The target is a PTS EIIB type-4 domain-containing protein.

Target sequence: MIKLVRIDHRLLHGQVVFSWSKALNISRIIVVNDSAATDEFKKMSLNLSKPTGMILNIFTVEEVVSKMSKIEELKDNIMLVFGNTAEMLRFCQSYSKITAINYGGITKKEGSKQYSNAIFLDNQELEDSRALKQLGIQLYMQQVPTSKKEELNSKI

Starting design, a 68-residue minibinder: QSEEEEYEEFLRFMQRLQEEFIYKVYPPDGDDDDWTEEQEEEADELYENFLREMEREYREFLRRLRRQ

Backbone model:
């Protein structure tokens, strides 16, 4: 069962990802990132960041789309992690069952507007987020499980 | 020493680098509260430096294997 769909530019960054894994009893993390899925160093780095006892898959957007029917049949508690809004949008344009997305971390760039302590959107990221909103998806900002859930949809 | 043993030693070394990074970003007595913008910016800088260090070590390891 898919328990969390999250954007985090650091992907499997430290204790923050582990905190969500513990809070949601996650047994499988699926990282969806074209760059990471095709780079042996990046795959090694992600495997080193994996919590003990966790199953990690690293897929391109195209690969995960093709595998979603099998992923839906898994009994695992699953976290999907994306590194950016563009790949999230590409996924959601091909897979229509996502109802909510956690905006966990998006780094400040030139031209970014701040939406929370951890969420900065430039013009392209804002357009991607508006497209996700138009698909009927709830977008919310929450860094860790104990933090206040802040709705993003009304702010974009 | 076999290539498998060298790779395992390399992974243990890389794991120590990752643990050092975790300690810098998430010290043992840290909490689960939200980070401030300044903490997020510092974490981004530390993360980028950490990735550069790991990639440098990975490339050096590959060079050593090619020379054997």
């Amino acid at each position: 069962m898919i328990k969390l769909v999250r954007i985090d530019h650091r992907l499997l960054h430290g204790q923050v990802v582990f905190s969500w894994s513990k809070a949601l009893n996650i047994s499988r993390i699926i990282v969806v990132n074209d760059s990471a899925a095709t780079d042996e160093f990046k795959k090694m780095s992600l495997n080193l960041s994996k919590p003990t006892g966790m199953i990690l898959n690293i897929f391109t957007v195209e690969e995960v789309v093709s595998k979603m029917s099998k992923i839906e049949e898994l009994k695992d508690n699953i976290m999907l992690v994306f590194g950016n809004t563009a790949e999230m949008l590409r996924f959601c344009q091909s897979y229509s069952k996502i109802t909510a997305i956690n905006y966990g971390g998006i780094t400040k760039k030139e031209g970014s507007k701040q939406y929370s302590n951890a969420i900065f959107l430039d013009n392209q990221e804002l357009e991607d987020s508006r497209a996700l909103k138009q698909l009927g998806i709830q977008l919310y900002m929450q860094q860790v499980p104990t933090s206040k859930k802040e709705e993003l949809n009304s702010k974009i | 020493q076999s290539e498998e043993e060298e790779y395992e030693e390399f992974l243990r070394f890389m794991q120590r680098l990752q643990e050092e990074f975790i300690y810098k970003v998430y010290p043992p007595d840290g909490d689960d509260d939200d980070w401030t913008e300044e903490q997020e910016e510092e974490a981004d800088e530390l993360y980028e430096n950490f990735l550069r260090e790991m990639e440098r070590e990975y490339r050096e390891f590959l060079r050593r294997l090619r020379r054997q």

All the structures and binding effects below are computed predictions, not measurements.

## Step 1: Phe10 to Ala, Gln15 to Ile

In the binder's first helix, Phe10 grazes target Met44 and Gln15 rests on target Leu48. If both changes are made, the binder is predicted to bind worse, so the starting design remains the running best.

Ala10 and Ile15 keep those contacts, and binder Met14 gains target Phe41 and Met44, but binder Tyr26 leaves target Gly14 and Gln15. Neither change can be blamed separately.

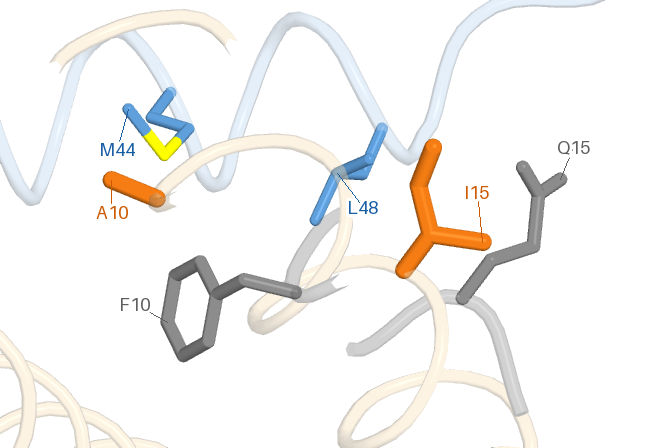
Phe10 to Ala and Gln15 to Ile, with old side chains gray, new ones orange, and target Met44 and Leu48 blue. The close-ups each come from a single predicted structure, whose polar contacts are dashed; the discussion ignores those that don't recur across predictions.

## Step 2: Glu40 to His, Arg59 to Tyr

In the binder's second helix, Glu40 forms a salt bridge with target Arg10, hydrogen-bonds to Gln143 and touches Ala118, while Arg59 has no steady partner. The double variant is predicted to bind more strongly and becomes the running best.

The pose shifts. His40 hydrogen-bonds to the backbone of target Asn117 and lies against Asn117, Ala118 and Phe120, while Tyr59 reaches target Phe41. Packing by the new rings may outweigh the lost salt bridge, though either could be responsible.

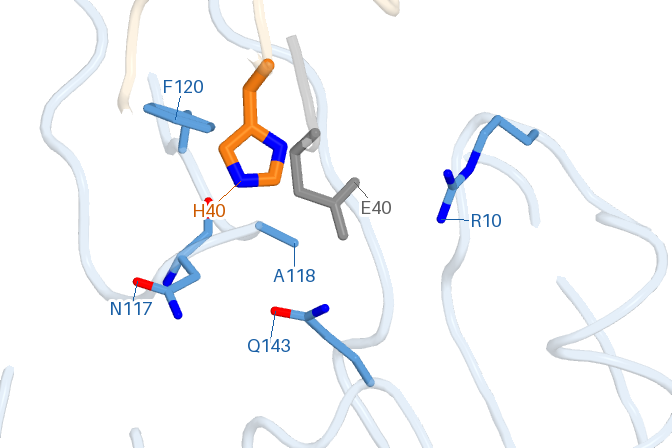
Glu40 to His, with target Arg10, Asn117, Ala118, Phe120 and Gln143.

## Step 3: Asp29 to Leu, Glu55 to Leu

Asp29, in the loop between the binder's helices, skims target Gln15, Ser19 and Val144. Glu55, in the second helix, leans on target Phe41 near the similarly charged Asp39. For this pair, the predicted binding verdict is strongly unfavorable, and both are dropped.

The variant cannot be placed reliably on the target, so there are no new contacts to explain the loss.

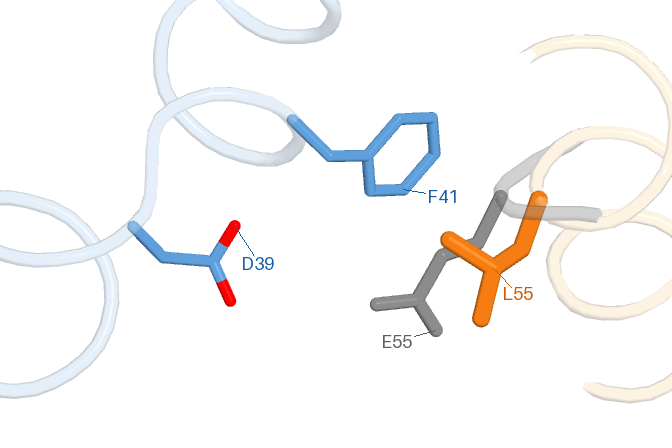
Glu55 to Leu, overlaid on the earlier pose, with target Asp39 and Phe41.

## Step 4: Asp32 to Arg

The binder's loop residue Asp32 hydrogen-bonds to target Gln143. If it becomes Arg, the binder is expected to bind worse, so Asp stays.

Arg32 lies against target Phe18 in a shifted pose, and binder Ile22 and Tyr26 lose their packing with target His13. A long, positive side chain probably cannot hold the loop where the short acid does.

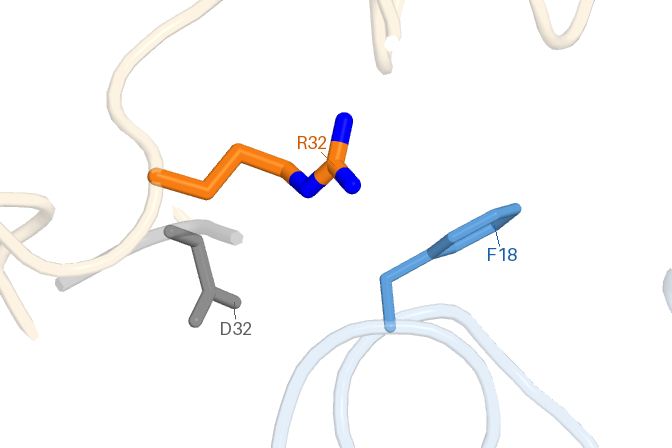
Asp32 to Arg, with the old binder overlaid on the new pose beside target Phe18.

## Step 5: Gln15 to Val

In the running best, binder Gln15 only brushes target Leu48. The Val variant is predicted to bind less strongly and is set aside.

Val15 is just as peripheral, but binder Ile22 loses target His13, and His40 loses its Asn117 hydrogen bond and Ala118 contact. Both Val and the Ile of step 1 branch close to the backbone, which helices tolerate less well, so the cost may be indirect.

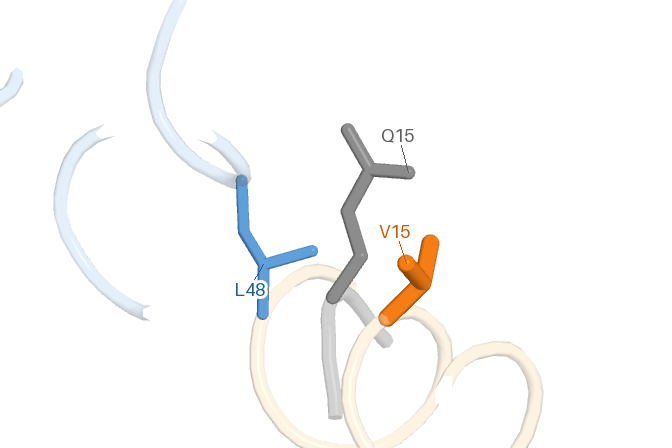
Gln15 to Val, with target Leu48.

## Step 6: Met54 to Ser, Tyr58 to Phe

Both of these second-helix residues press against target Phe41, and Tyr58 also meets target Met44. Taking them together, the computed binding verdict is strongly unfavorable, and the running best stands.

No dependable pose emerges. Ser removes hydrophobic bulk and Phe removes a hydroxyl, but this step cannot tell which matters.

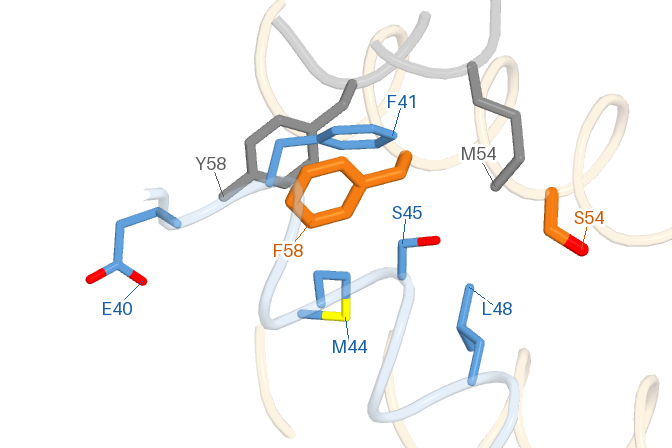
Met54 to Ser and Tyr58 to Phe, with target Glu40, Phe41, Met44, Ser45 and Leu48.

## Step 7: Glu37 to Val

Near the start of the second helix, binder Glu37 forms a salt bridge with target Lys108 and touches Phe120. If it becomes Val, the binder is predicted to bind better, and this is the new running best.

Val37 nestles against target Asn117 and Phe120, and a backbone hydrogen bond from binder Trp35 to Asn117 replaces bonds from Asp33 and His40. A compact nonpolar group seems to suit the aromatic Phe120 better than a flexible acid does.

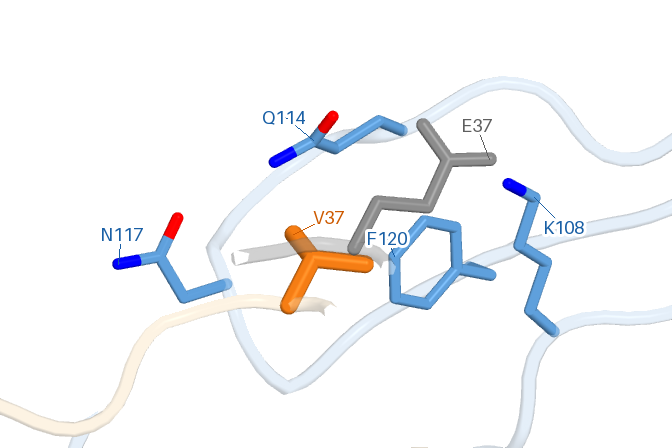
Glu37 to Val, with target Lys108, Gln114, Asn117 and Phe120.

## Step 8: His40 to Asn

Binder His40 now sits against target Asn117 and Ala118. The Asn variant is expected to bind about as strongly, so His is retained.

Asn40 hydrogen-bonds to target Arg10, Gln143 and the Asn117 backbone, while binder Asp32 loses Gln143 and Asp33 loses Ser147. The gains and losses plausibly cancel.

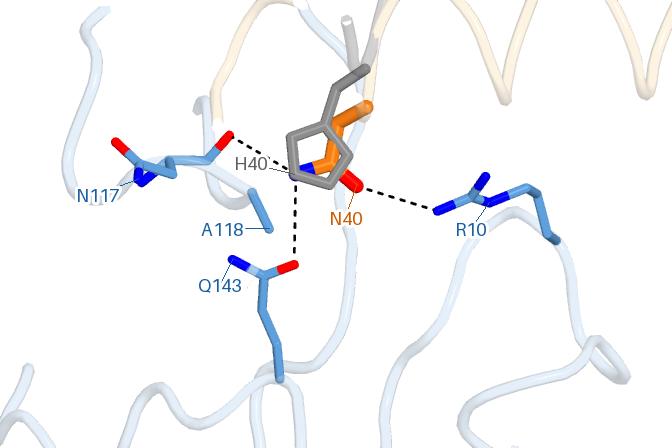
His40 to Asn, with target Arg10, Asn117, Ala118 and Gln143.

## Step 9: Met14 to Asn

Met14, in the first helix, makes only glancing contact with target Met44 and Leu48. For the change to Asn, the predicted binding verdict is strongly unfavorable, and Met stays.

Asn14 touches Leu48, but the binder adopts a different pose. Met may support the arrangement of the binder's helices in a way that a short, polar residue cannot.

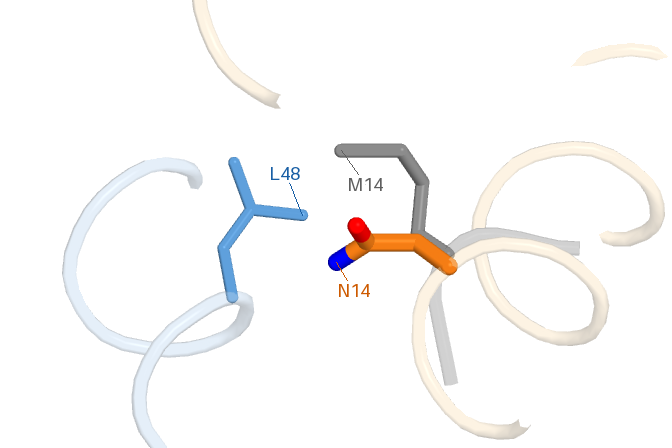
Met14 to Asn, with the old binder overlaid on the new pose beside target Leu48.

## Step 10: Glu55 to Arg

Binder Glu55 still rests on target Phe41, close to Asp39. If it becomes Arg, the binder is predicted to bind better, and the change is carried forward.

Arg55 keeps the Phe41 contact and forms a salt bridge with Asp39. Turning repulsion into attraction is the likely benefit, apparently enough to offset the nearby positive charge of target Lys42.

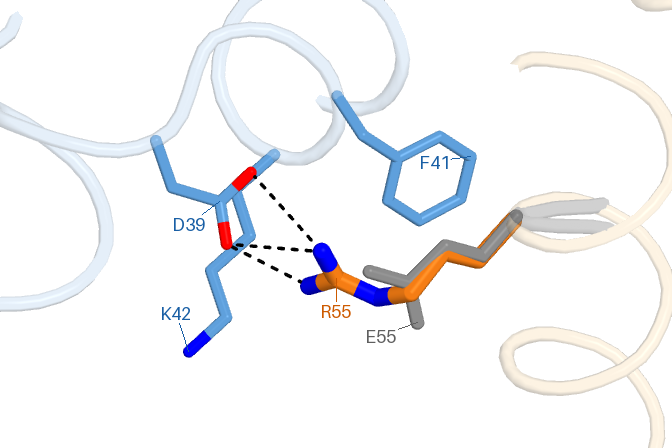
Glu55 to Arg, with target Asp39, Phe41 and Lys42.

## Step 11: Asp44 to Met, Leu51 to Phe

In the second helix, Asp44 touches and hydrogen-bonds to target His9, and Leu51 just reaches target Phe41 and Ser45. The double variant is modelled as binding about as strongly, and neither change is kept.

The binder's new Met44 contacts target His9 and Thr107, and Phe51 meets target Phe41. The added packing may simply repay the lost hydrogen bond.

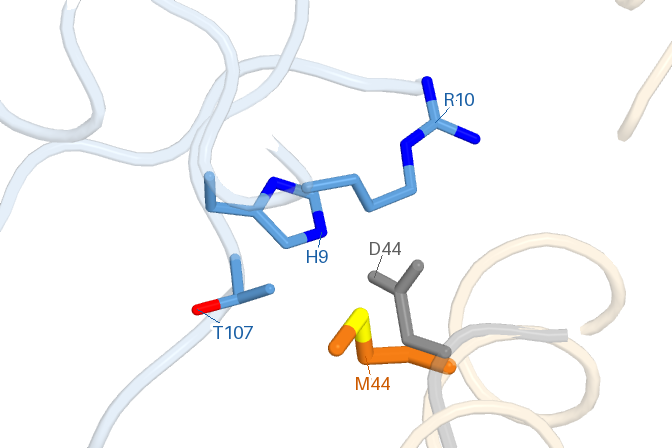
Asp44 to Met, with target His9, Arg10 and Thr107.

## Step 12: Glu9 to Ala, Gln18 to Leu

In the first helix, Glu9 has no lasting target contact, while Gln18 touches target Leu48 and hydrogen-bonds to Ser49. Looking at both changes, the predicted binding verdict is neutral, leaving the running best as it is.

Ala9 also stays clear of the target, and Leu18 lies against Leu48 and Ser49. Nonpolar contact appears able to stand in for the hydrogen bond.

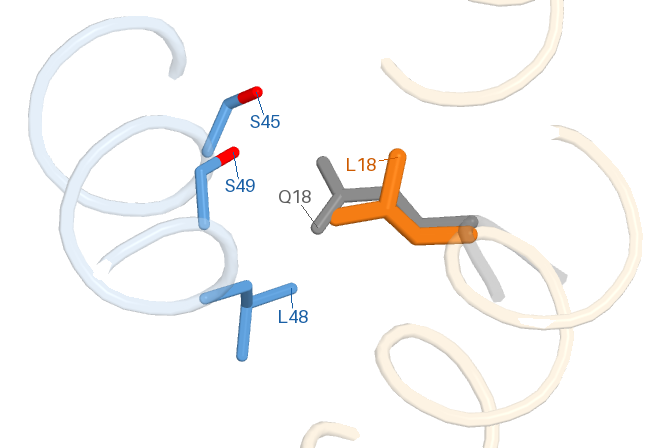
Gln18 to Leu, with target Ser45, Leu48 and Ser49.

## Step 13: Trp35 to Met

The binder's loop residue Trp35 hydrogen-bonds through its backbone to target Asn117. If it becomes Met, the binder is expected to bind worse, so Trp stays.

Met35 keeps that bond. Binder Asp32 loses its bond to target Gln143, although Tyr26 gains one to target Arg10. The contacts explain little here, but the large ring may brace the loop.

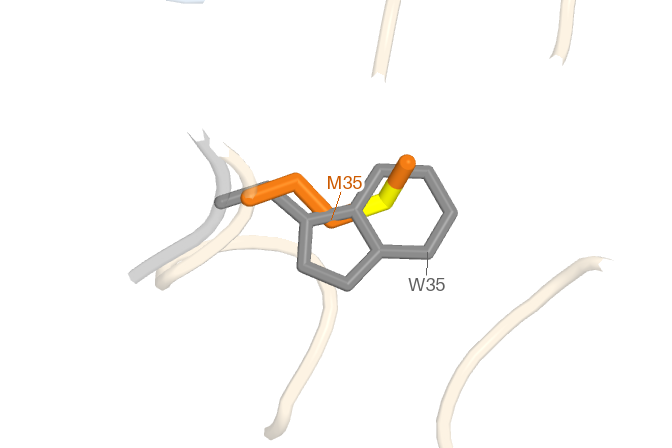
Trp35 to Met, with no target residue near enough to draw.

## Step 14: Tyr47 to Leu, Met54 to Ser

In the second helix, Tyr47 lies against target Arg10 and Met54 against target Phe41. This variant is predicted to bind more strongly and becomes the running best.

Leu47 contacts both Arg10 and target His13, Ser54 still touches Phe41, and binder Gln18 gains hydrogen bonds to target Ser45. Leu may fit more snugly than Tyr, though the credit cannot be divided. Since Ser54 is tolerated here, suspicion for step 6 moves toward Tyr58 to Phe, with the caveat that the surrounding sequence differs.

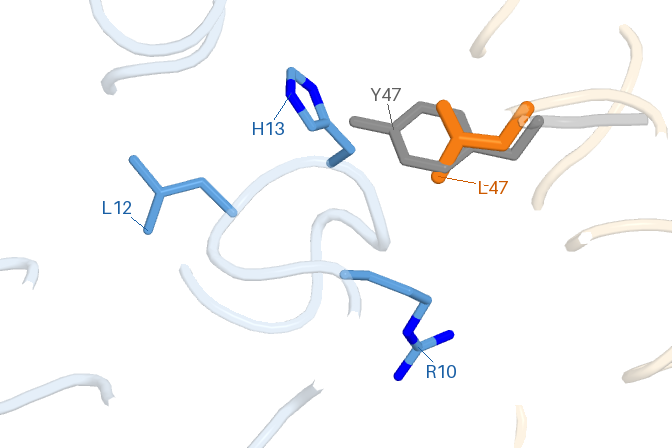
Tyr47 to Leu, with target Arg10, Leu12 and His13.

## Step 15: Leu11 to Met

Leu11, in the first helix, rests on target Met44. For the change to Met, the computed binding verdict is neutral, and Leu is retained.

Met11 keeps that contact and also reaches target Leu48. Either hydrophobic side chain seems to cover this patch adequately.

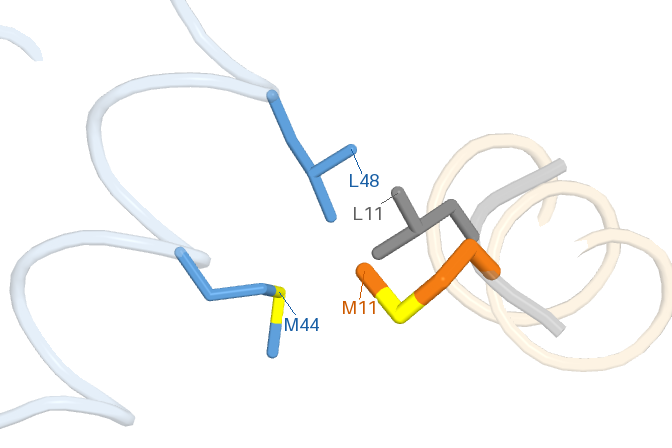
Leu11 to Met, with target Met44 and Leu48.

## Step 16: Gly30 to His, Thr36 to Leu

In the binder's loop, Gly30 skims target Gly14, Gln15, Val16 and Val144, and Thr36 grazes target Asn117. If both changes are made, the binder is predicted to bind far worse, and they are discarded.

The pose shifts: His30 finds no steady partner, Leu36 lands on target Val16, and binder Asp29 loses its backbone bond to target Ser19. The loop may need glycine's small size or flexibility, but Leu36 could also be responsible.

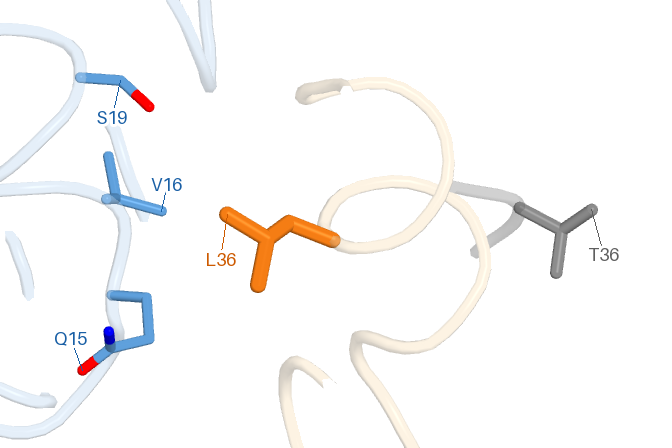
Thr36 to Leu, with the old binder overlaid on the new pose beside target Gln15, Val16 and Ser19.

## Step 17: Leu51 to Met

Binder Leu51 now sits against target His13. The Met variant is expected to bind about as strongly, so Leu stays.

Met51 touches both His13 and target Phe41. Together with step 11, this suggests that the position accepts several hydrophobic shapes.

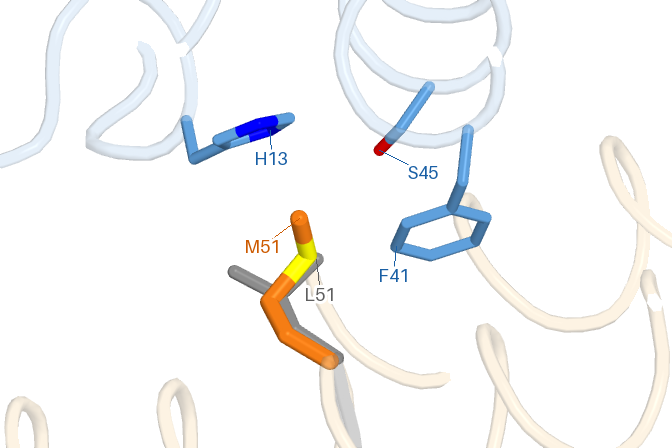
Leu51 to Met, with target His13, Phe41 and Ser45.

## Step 18: Ile22 to Asn

Ile22, late in the first helix, leans on the target's Gln15. Looking at the change to Asn, the predicted binding verdict is neutral, and Ile is retained.

Asn22 keeps the contact and adds a hydrogen bond to the same residue. That bond may merely replace ones that both amides would make with water.

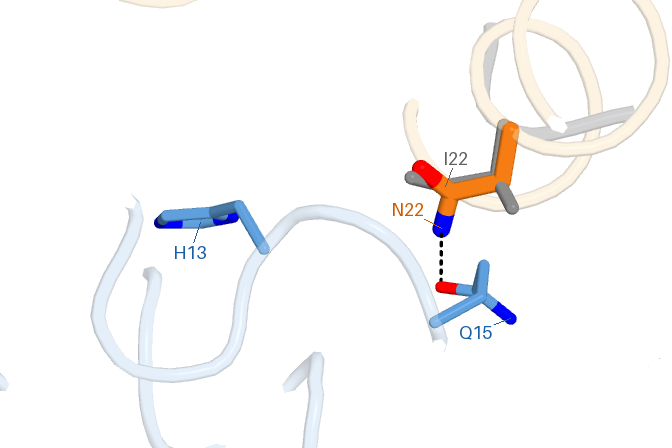
Ile22 to Asn, with target His13 and Gln15.

## The overall best and what the target wants

The best design comes from step 14 and is predicted to bind far better than the start. It carries Glu37 to Val, Glu40 to His, Tyr47 to Leu, Met54 to Ser, Glu55 to Arg and Arg59 to Tyr.

Final sequence: QSEEEEYEEFLRFMQRLQEEFIYKVYPPDGDDDDWTVEQHEEADELLENFLRESRREYYEFLRRLRRQ

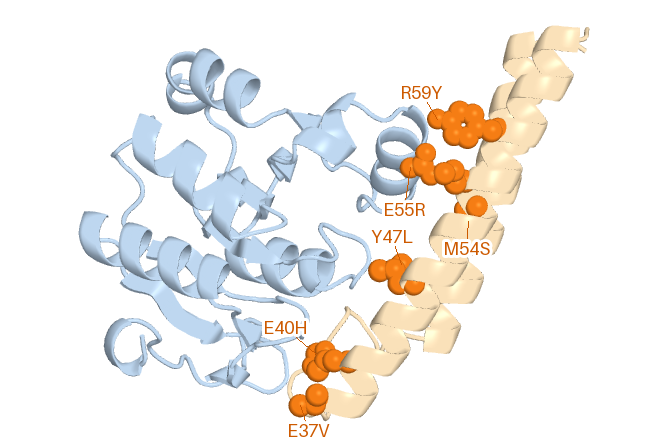
The final complex, with the target pale blue, the binder pale orange and the side chains that differ from the start as orange spheres.

The predictions favor a second helix that carries much of the interface. At one end, they favor a compact nonpolar residue at binder position 37 against target Phe120, with His or Asn at 40 beside target Asn117. In the middle, Leu47 (introduced together with Ser54) and a hydrophobic residue at 51 cover the region of target Arg10 and His13. At the other end, they favor a positive charge at 55 facing target Asp39, with tyrosines at 58 and 59 around target Phe41.

The binder's first helix accepts Leu or Met at 11, and polar or nonpolar residues at 18 and 22. The predictions argue against Asn at 14 and early branching at 15, however light the contacts there look.

In the binder's loop, they favor keeping Asp32 facing target Arg10 and Gln143, along with the bulky Trp35. Asp29, Gly30 and Thr36 are also safest left alone, as is Tyr58 in the second helix, though the evidence for these comes only from paired changes.